The target is an ASCH domain-containing protein from Thermoprotei.

Target sequence: MVLVKKKRLIFKKEYGSAILEGKKTSTIRLTSQLKKGDTVDIIAGKIKIGTATIEDVEVKKLKELTDEDAIMDGFKNREELIRTLKRLYRKKISDNSEVKLIKFKLIGRESENE

Starting minibinder sequence: NEAEEFLAENKEIVEIMKKESKKRGITTEELAMELALEYYKKYPKIFKENNLEPEDLATVFYDEIIKQ

In silico complex, binder last:
Amino acid sequence: MVLVKKKRLIFKKEYGSAILEGKKTSTIRLTSQLKKGDTVDIIAGKIKIGTATIEDVEVKKLKELTDEDAIMDGFKNREELIRTLKRLYRKKISDNSEVKLIKFKLIGRESENE
Amino acid sequence: NEAEEFLAENKEIVEIMKKESKKRGITTEELAMELALEYYKKYPKIFKENNLEPEDLATVFYDEIIKQ
């Protein structure tokens, strides 16, 4: 029997505190196998900082993202979020492209000494 | 020692990626995403078997670059 690696969400190190404080509770991906109810390890940089449950996976067109979506994802507003996504994904994304807004809820923290 | 060897190897890789990003006129973060998406396109089964998504790999690449 081959052990399957745990499901993960890997974030930039700099997002770790925002996630732990509940200020960042979503991430946006072009494709994802994650489903509501999945348990994932939350990694910031190279360190596991906790465990989360996927609360929802919403499919939206890029142009349908809102200011509220952006704030939950850790951006100032919709314009900043969309500009960033277009820059990062380049030719693979356009206004009518579907993206997955993955909402997660922390259910446990890895370390008490941060 | 192993830590010094690791840093030397990462530094060289970081310099190669920085040069490539300047040549293409894109940031290192943009290059990290492009590489991750290319690997996903070429090896999608490996990603599935390891519960890894391209955005996860892009973050790993980016973190290795900026660690320098």

All structures and outcomes described here come from computation, and none has been measured in an experiment.

What does E30M/M33L/N51S/D56E do to the starting binder? Its E30 and D56 form salt bridges with target R87 and R29, M33 rests on target L88 and Y89, and N51 hydrogen-bonds to target K5 and R8.

Result: The candidate ranks far lower, with no reliable binding pose. Losing the charge that pairs with target R87 may contribute, but the four edits cannot be separated.

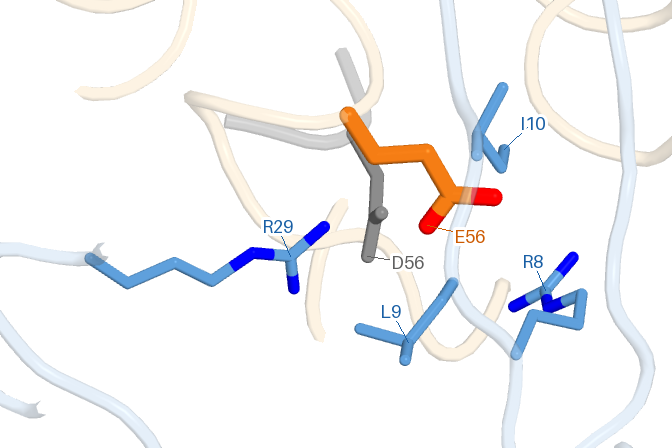
D56E overlaid on the earlier pose near target I10 and R29, with the old side chain gray, the new one orange and target residues blue. Only one of the repeated predictions is pictured each time, with dashes for its possible hydrogen bonds; only those that persist from model to model count as bonds in the text.

How does Y40D/Y43H/E55G/T59I fare? Binder Y40 grazes target T31, and Y43 has no steady contact. In helix 4, E55 hydrogen-bonds to target L30 and Y89, while T59 lies against target I10, F11 and K12.

Result: Predicted affinity is far lower, and the binder's placement is uncertain. Glycine removes the side chain that makes those hydrogen bonds and may also loosen the helix.

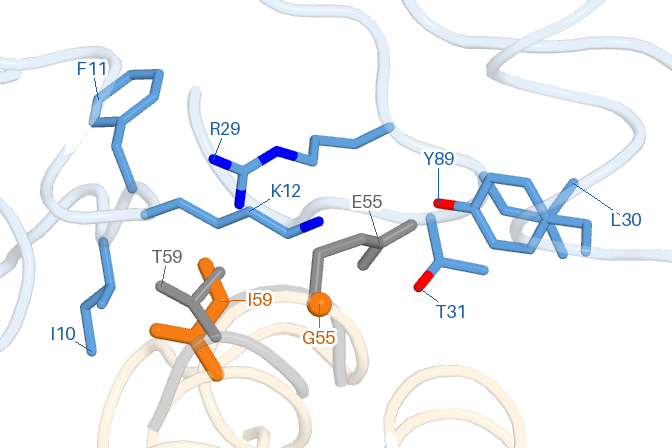
T59I and E55G beside target I10, F11, K12, R29 and Y89.

What about E29I/E30L/N50Q/T59V? Binder E29 and E30, in helix 2, pair with target K12 and R87. The backbone of N50 bonds to target R8, and T59 covers target I10 to K12.

Result: A much weaker binder is expected, and no dependable pose emerges. Removing two acids that face positive charges is a plausible cause.

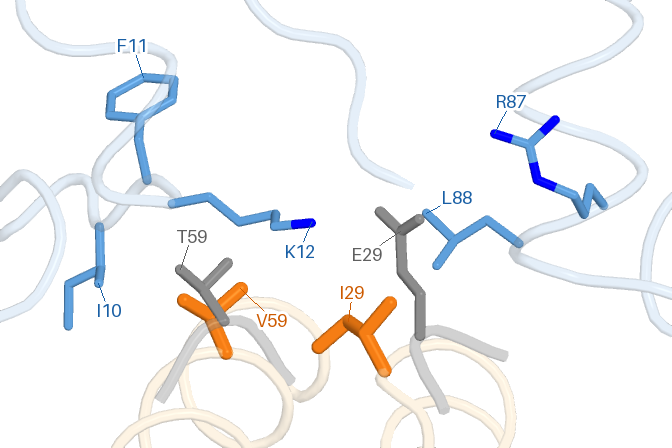
T59V and E29I near target I10, K12 and L88.

Where does Y40F/P54A/E55Y/D56N rank? Binder Y40 and P54 brush target T31, E55 contacts target R29, L30 and Y89, and D56 bonds to target R29 and the I10 backbone.

Result: It ranks far lower, without a settled pose. Two negative charges disappear from around target R29, which probably leaves that arginine poorly matched.

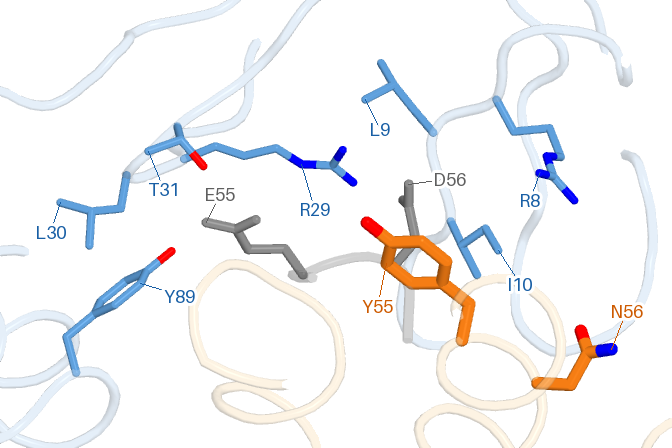
E55Y and D56N overlaid on the earlier pose, with target I10, R29 and Y89.

What follows from Y43H/N51I/L52M/T59I? Among the binder's loop residues, Y43 has no steady partner, N51 touches target K5, K7 and R8, and L52 skims target R8. Binder T59 sits on target I10 to K12.

Result: The rank is about the same, so the starting design stays. Binder I51 touches only target K5, while I59 keeps the threonine's contacts. This suggests that the hydrogen bonds of N51 are dispensable, unless another edit offsets their loss.

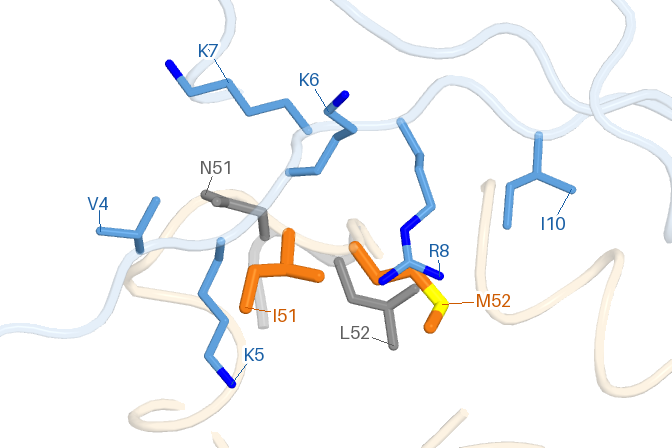
N51I and L52M beside target K5, K7, R8 and I10.

How does N50L/L52I/E55Q/T59L compare? Binder N50 and L52 lie by target R8, E55 bonds to target L30 and Y89, and T59 meets target I10 to K12.

Result: Predicted affinity is much lower. With no trustworthy pose, the contacts cannot explain the drop.

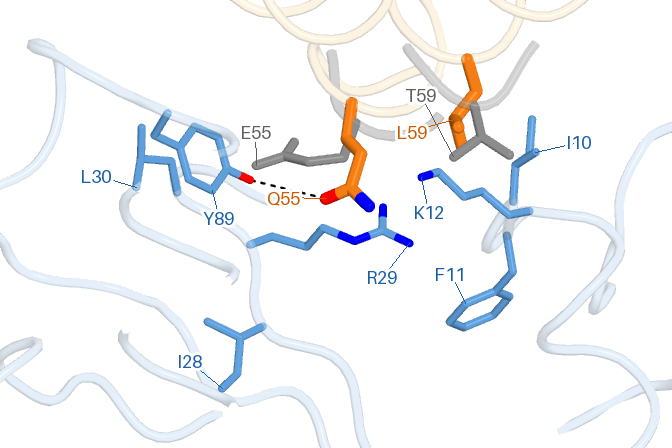
E55Q and T59L near target I10, K12, R29 and Y89.

What happens with I16K/N51G/E53D/D56E? Binder I16 has no steady contact, and N51 bonds to target K5 and R8. E53 and D56 both pair with target R29, and E53 also hydrogen-bonds to target S32 and Q33.

Result: This candidate ranks lower. Both salt bridges survive, but binder D53 lets go of target S32 and Q33, and G51 holds nothing steadily. The thinner contact along this loop may be responsible.

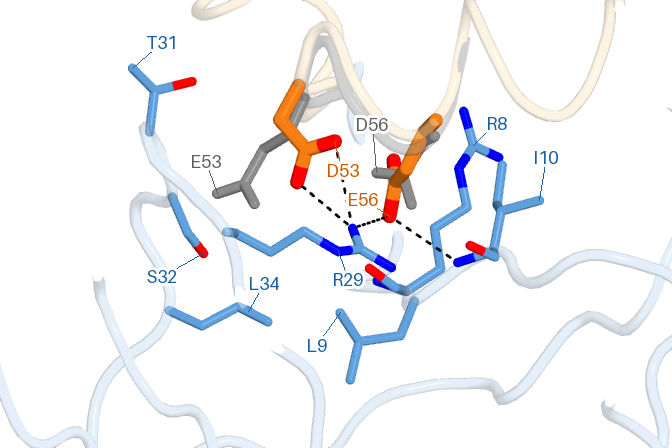
D56E and E53D with target I10, R29 and S32.

What is the effect of Y39M/N50L/E55Q/T59I? Binder Y39 lacks a steady partner, N50 bonds through its backbone to target R8, E55 lies against target R29 and Y89, and T59 against target I10 to K12.

Result: It is expected to be a weaker binder. L50 and I59 preserve the old contacts and Q55 adds hydrogen bonds to target T31, but binder E53 loses its bonds to target R29 and S32. Poorer charge pairing may outweigh the gain.

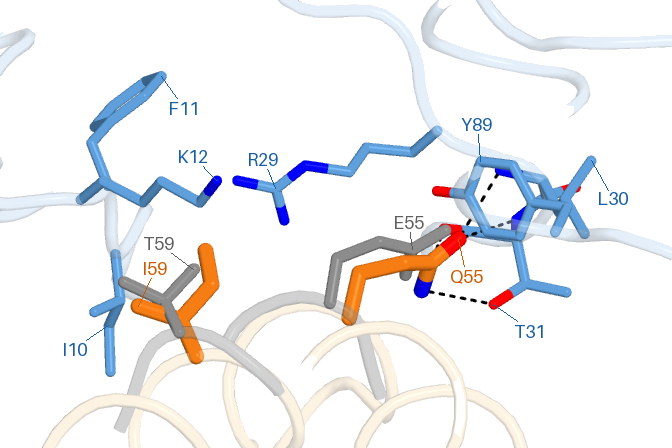
E55Q and T59I beside target I10, R29, T31 and Y89.

How does the design respond to F6Y/L37A/L52I/E53D? Binder F6 has no steady contact, L37 leans on target K92, L52 grazes target R8, and E53 bonds to target R29, S32 and Q33.

Result: It ranks far lower and cannot be placed reliably. Trimming L37 to alanine may cost useful packing, though that edit is not tested alone.

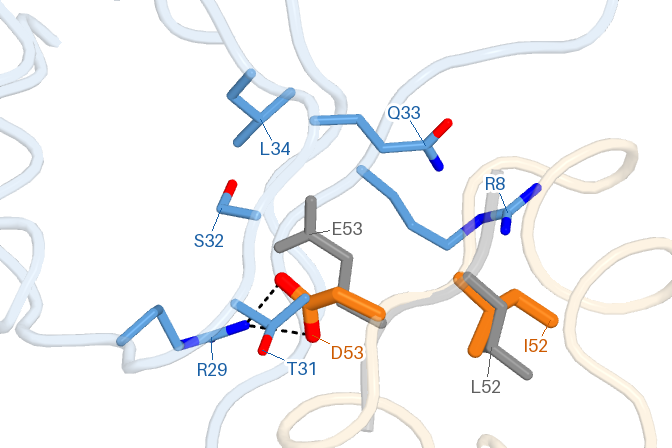
E53D and L52I near target R8, R29, S32 and Q33.

What comes of N51Y/D56Y/Y62E/E64Q? Binder N51 touches target K5, K7 and R8, and Y62 rests on target K12. D56 and E64 form salt bridges with target R29 and K46.

Result: Predicted affinity is far lower, and the pose is unresolved. The loss of both bridging acids is a likely contributor.

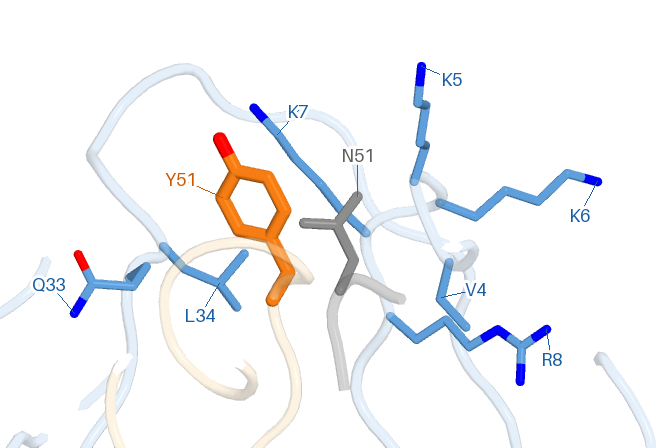
N51Y with target K5, K7, R8 and Q33.

Where does M33E/Y40Q/N51E/D63F land? Binder M33 lies on target L88 and Y89, and N51 on target K5 and K7. Y40 only skims target T31, as D63 does target F11 to K13 and G45.

Result: The candidate ranks much lower, with no clear pose. One possible reason is that E33 brings a charge to a hydrophobic patch suited to methionine.

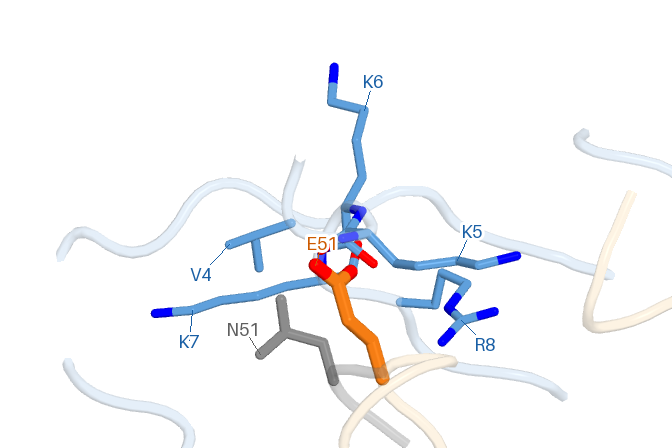
N51E overlaid on the earlier pose, beside target K5, K7 and R8.

What does E30W/D56W/T59I/V60Y change? Binder E30 pairs with target R87 and D56 with target R29, while D56, T59 and V60 gather around target I10.

Result: A far weaker binder is expected, and its position is uncertain. Large rings at binder positions 56 and 60 may crowd the target strand, and neither tryptophan can replace a salt bridge.

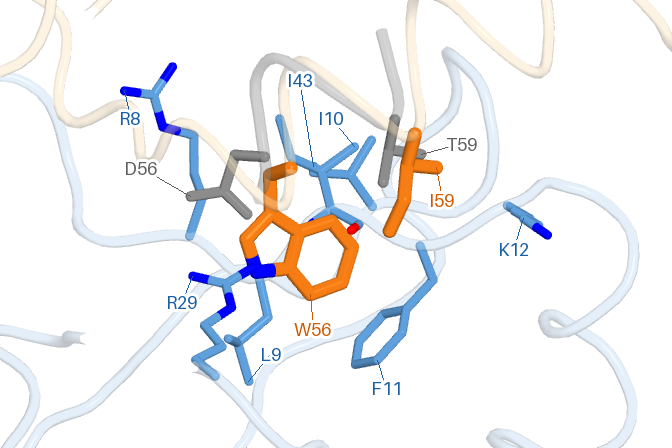
D56W and T59I overlaid on the earlier pose, with target I10, K12 and R29.

How does F6I/I26V/E29R/L37V perform? Binder F6 has no steady partner, I26 brushes target R90, E29 pairs with target K12, and L37 touches target K92.

Result: It ranks far lower, and no convincing complex forms. The charge reversal at binder position 29 probably turns attraction to target K12 into repulsion.

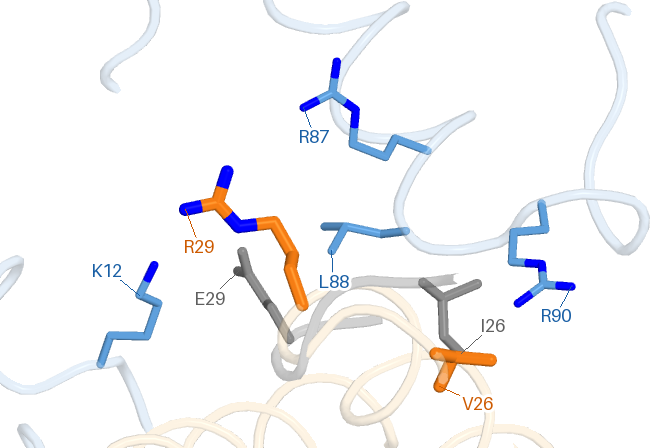
E29R and I26V near target K12, R87, L88 and R90.

What about N51E/E53W/T59E/Y62W? Binder N51 bonds to the backbone of target K5, E53 pairs with target R29, and both T59 and Y62 touch target K12.

Result: Predicted affinity is much lower. Binder E59 gains a salt bridge to target K12, and W62 still touches that lysine. However, W53 lies on target S32 and Q33 without the R29 bridge, E51 loses the bond to target K5, and M33 leaves target L88. These losses seem to outweigh the new charge pair.

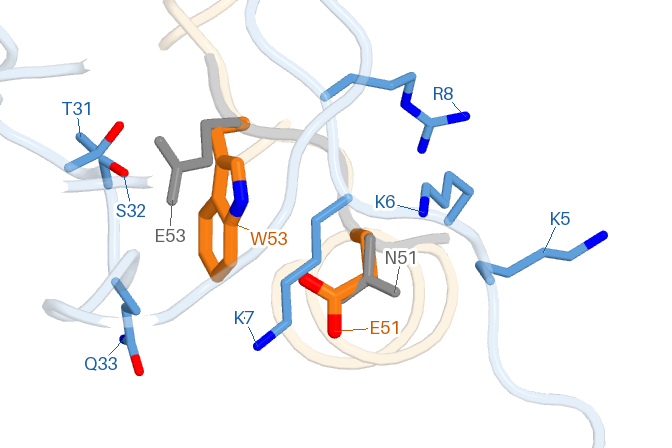
N51E and E53W beside target K5, K7, S32 and Q33.

How does F6D/E30V/Y40L/D63Y rank? Binder E30 pairs with target R87, and F6 has no steady contact. Y40 lightly touches target T31, as D63 does target F11 to K13 and G45.

Result: It ranks far lower, with no dependable pose. The missing acid at position 30 could matter, but the cause remains open.

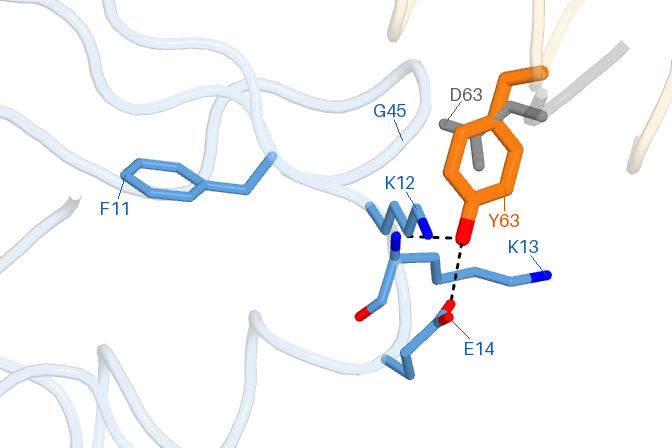
D63Y near target F11, K12, K13 and G45.

What happens with M33V/N51Q/P54A/E55W? Binder M33 and E55 both contact target Y89, N51 bonds to target K5 and R8, and P54 grazes target T31.

Result: The candidate is expected to be a much weaker binder and has no settled placement. A shorter side chain at 33 and a bulky one at 55 may spoil the fit around target Y89.

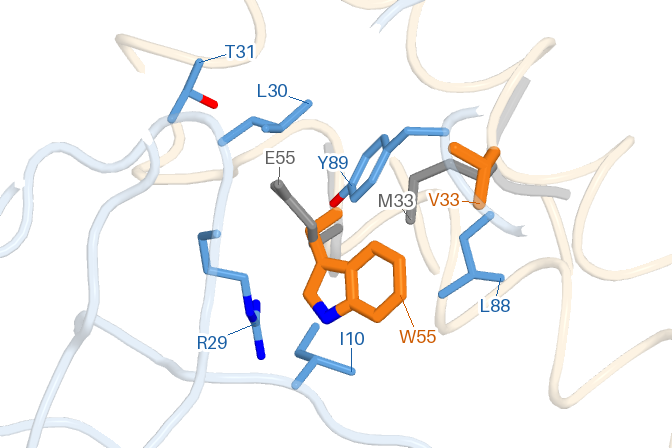
E55W and M33V with target R29, L88 and Y89.

What does L31E/E53D/E55Q/T59Y do? Binder L31 has no steady contact, E53 bonds to target R29, S32 and Q33, E55 bonds to target L30 and Y89, and T59 lies on target I10 to K12.

Result: It ranks far higher and becomes the best design so far, with all four edits carried forward. Binder Y59 covers target I10 to K12, D53 keeps the bridge to target R29, Q55 still bonds to target Y89, and E31 just reaches target R90.

The pose also shifts. Binder N1 now meets target K46 and E2 meets target K6 and I43, while N50 and N51 lose their backbone bonds to target R8. The broad tyrosine ring and the newly engaged N-terminus may explain the gain. E53D and E55Q each also appear in lower-ranking candidates, so context seems to matter, and no single edit can take the credit.

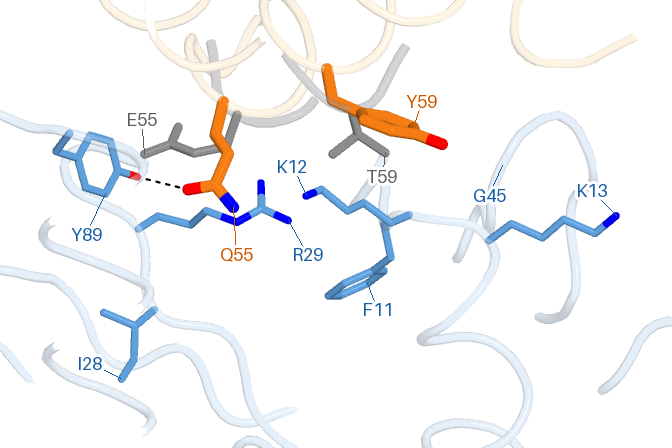
E55Q and T59Y beside target F11, K12, R29, G45 and Y89.

How does F6Y/Y40E/L52I/Q55E compare with this design? In the shifted pose, binder F6 rests on target R8 and I10, Y40 on target T31, and Q55 on target R29. L52 has no steady contact.

Result: Predicted affinity is higher, and these edits join the best design so far. The restored E55 forms a salt bridge with target R29, and E40 adds a hydrogen bond to target T31. Y6 keeps the ring's contacts and I52 skims target Q33, although binder E2 loses its bridge to target K6. The two new polar interactions plausibly drive the improvement.

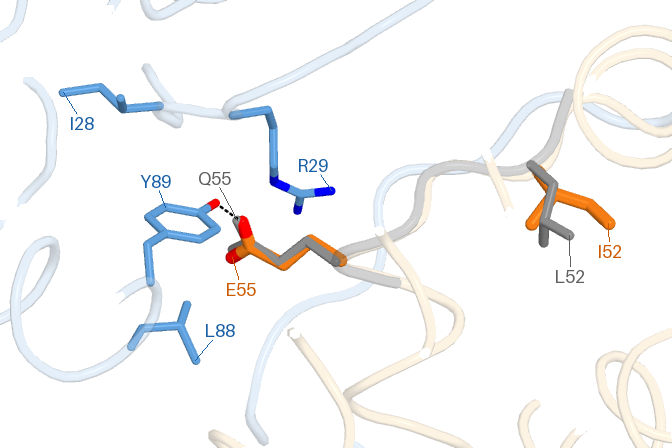
Q55E and L52I with target I28, R29, L88 and Y89.

What follows from A3F/E29D/E30W/L37A? Binder A3 touches target K46, E29 pairs with target K12, E29 and E30 lie on target L88, and L37 fits against target L30, Y89 and K92.

Result: The candidate ranks lower and is set aside. Binder F3 adds contacts with target I10, I43 and G45, and W30 meets target R90. However, D29 switches from target K12 to R87, A37 loses contact, and Y59 leaves target I10. The added packing apparently fails to repay these losses.

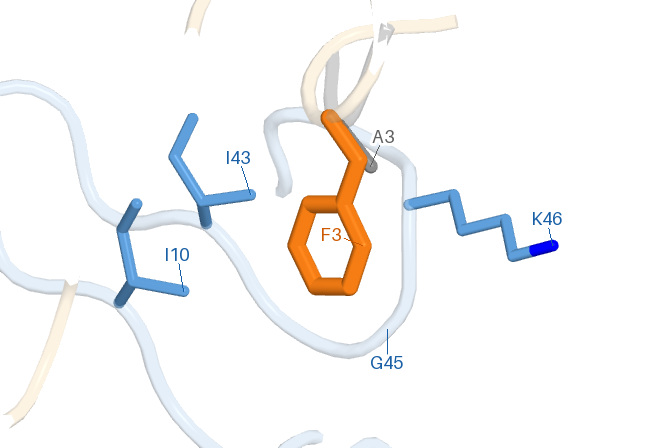
A3F near target I10, I43, G45 and K46.

The best design overall carries F6Y/L31E/Y40E/L52I/E53D/T59Y. It ranks far higher than the start, and its interface is predicted with confidence.

Final sequence: NEAEEYLAENKEIVEIMKKESKKRGITTEEEAMELALEYEKKYPKIFKENNIDPEDLAYVFYDEIIKQ

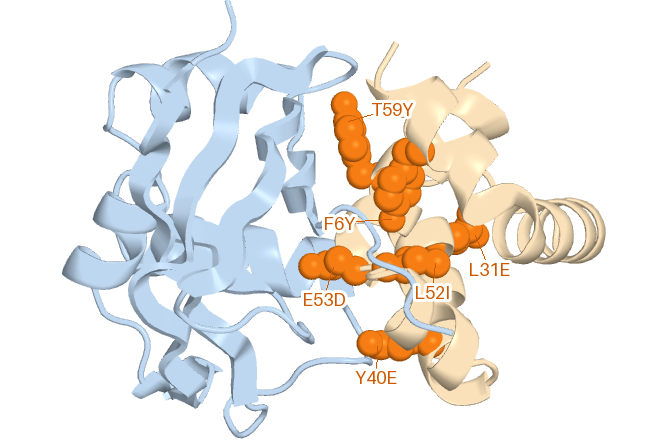
The whole final complex, with the target pale blue, the binder pale orange and side chains that differ from the start as orange spheres.

The predictions favor a binder that answers this target's positive charges with acids. Binder D53, E55 and D56 surround target R29, with E55 also bonding to target Y89 and D56 to the backbone of target I10. Farther out, binder E5, E9, E29 and E64 pair with target K6, R8, K12 and K46, respectively.

Between the charges, the predictions favor aromatic and hydrophobic packing: binder Y6, Y59 and V60 around target I10, M33 on target L88 and Y89, and L37 on target L30, Y89 and K92. Binder E40 supplies a hydrogen bond to target T31, and the N-terminus lies along target K46.

Edits to avoid are those that strip the acids around target R29, put large rings at binder positions 53, 55 or 56, reverse the charge at 29, or shrink 33 or 37. Because every candidate combines several edits, these preferences are inferences from recurring patterns.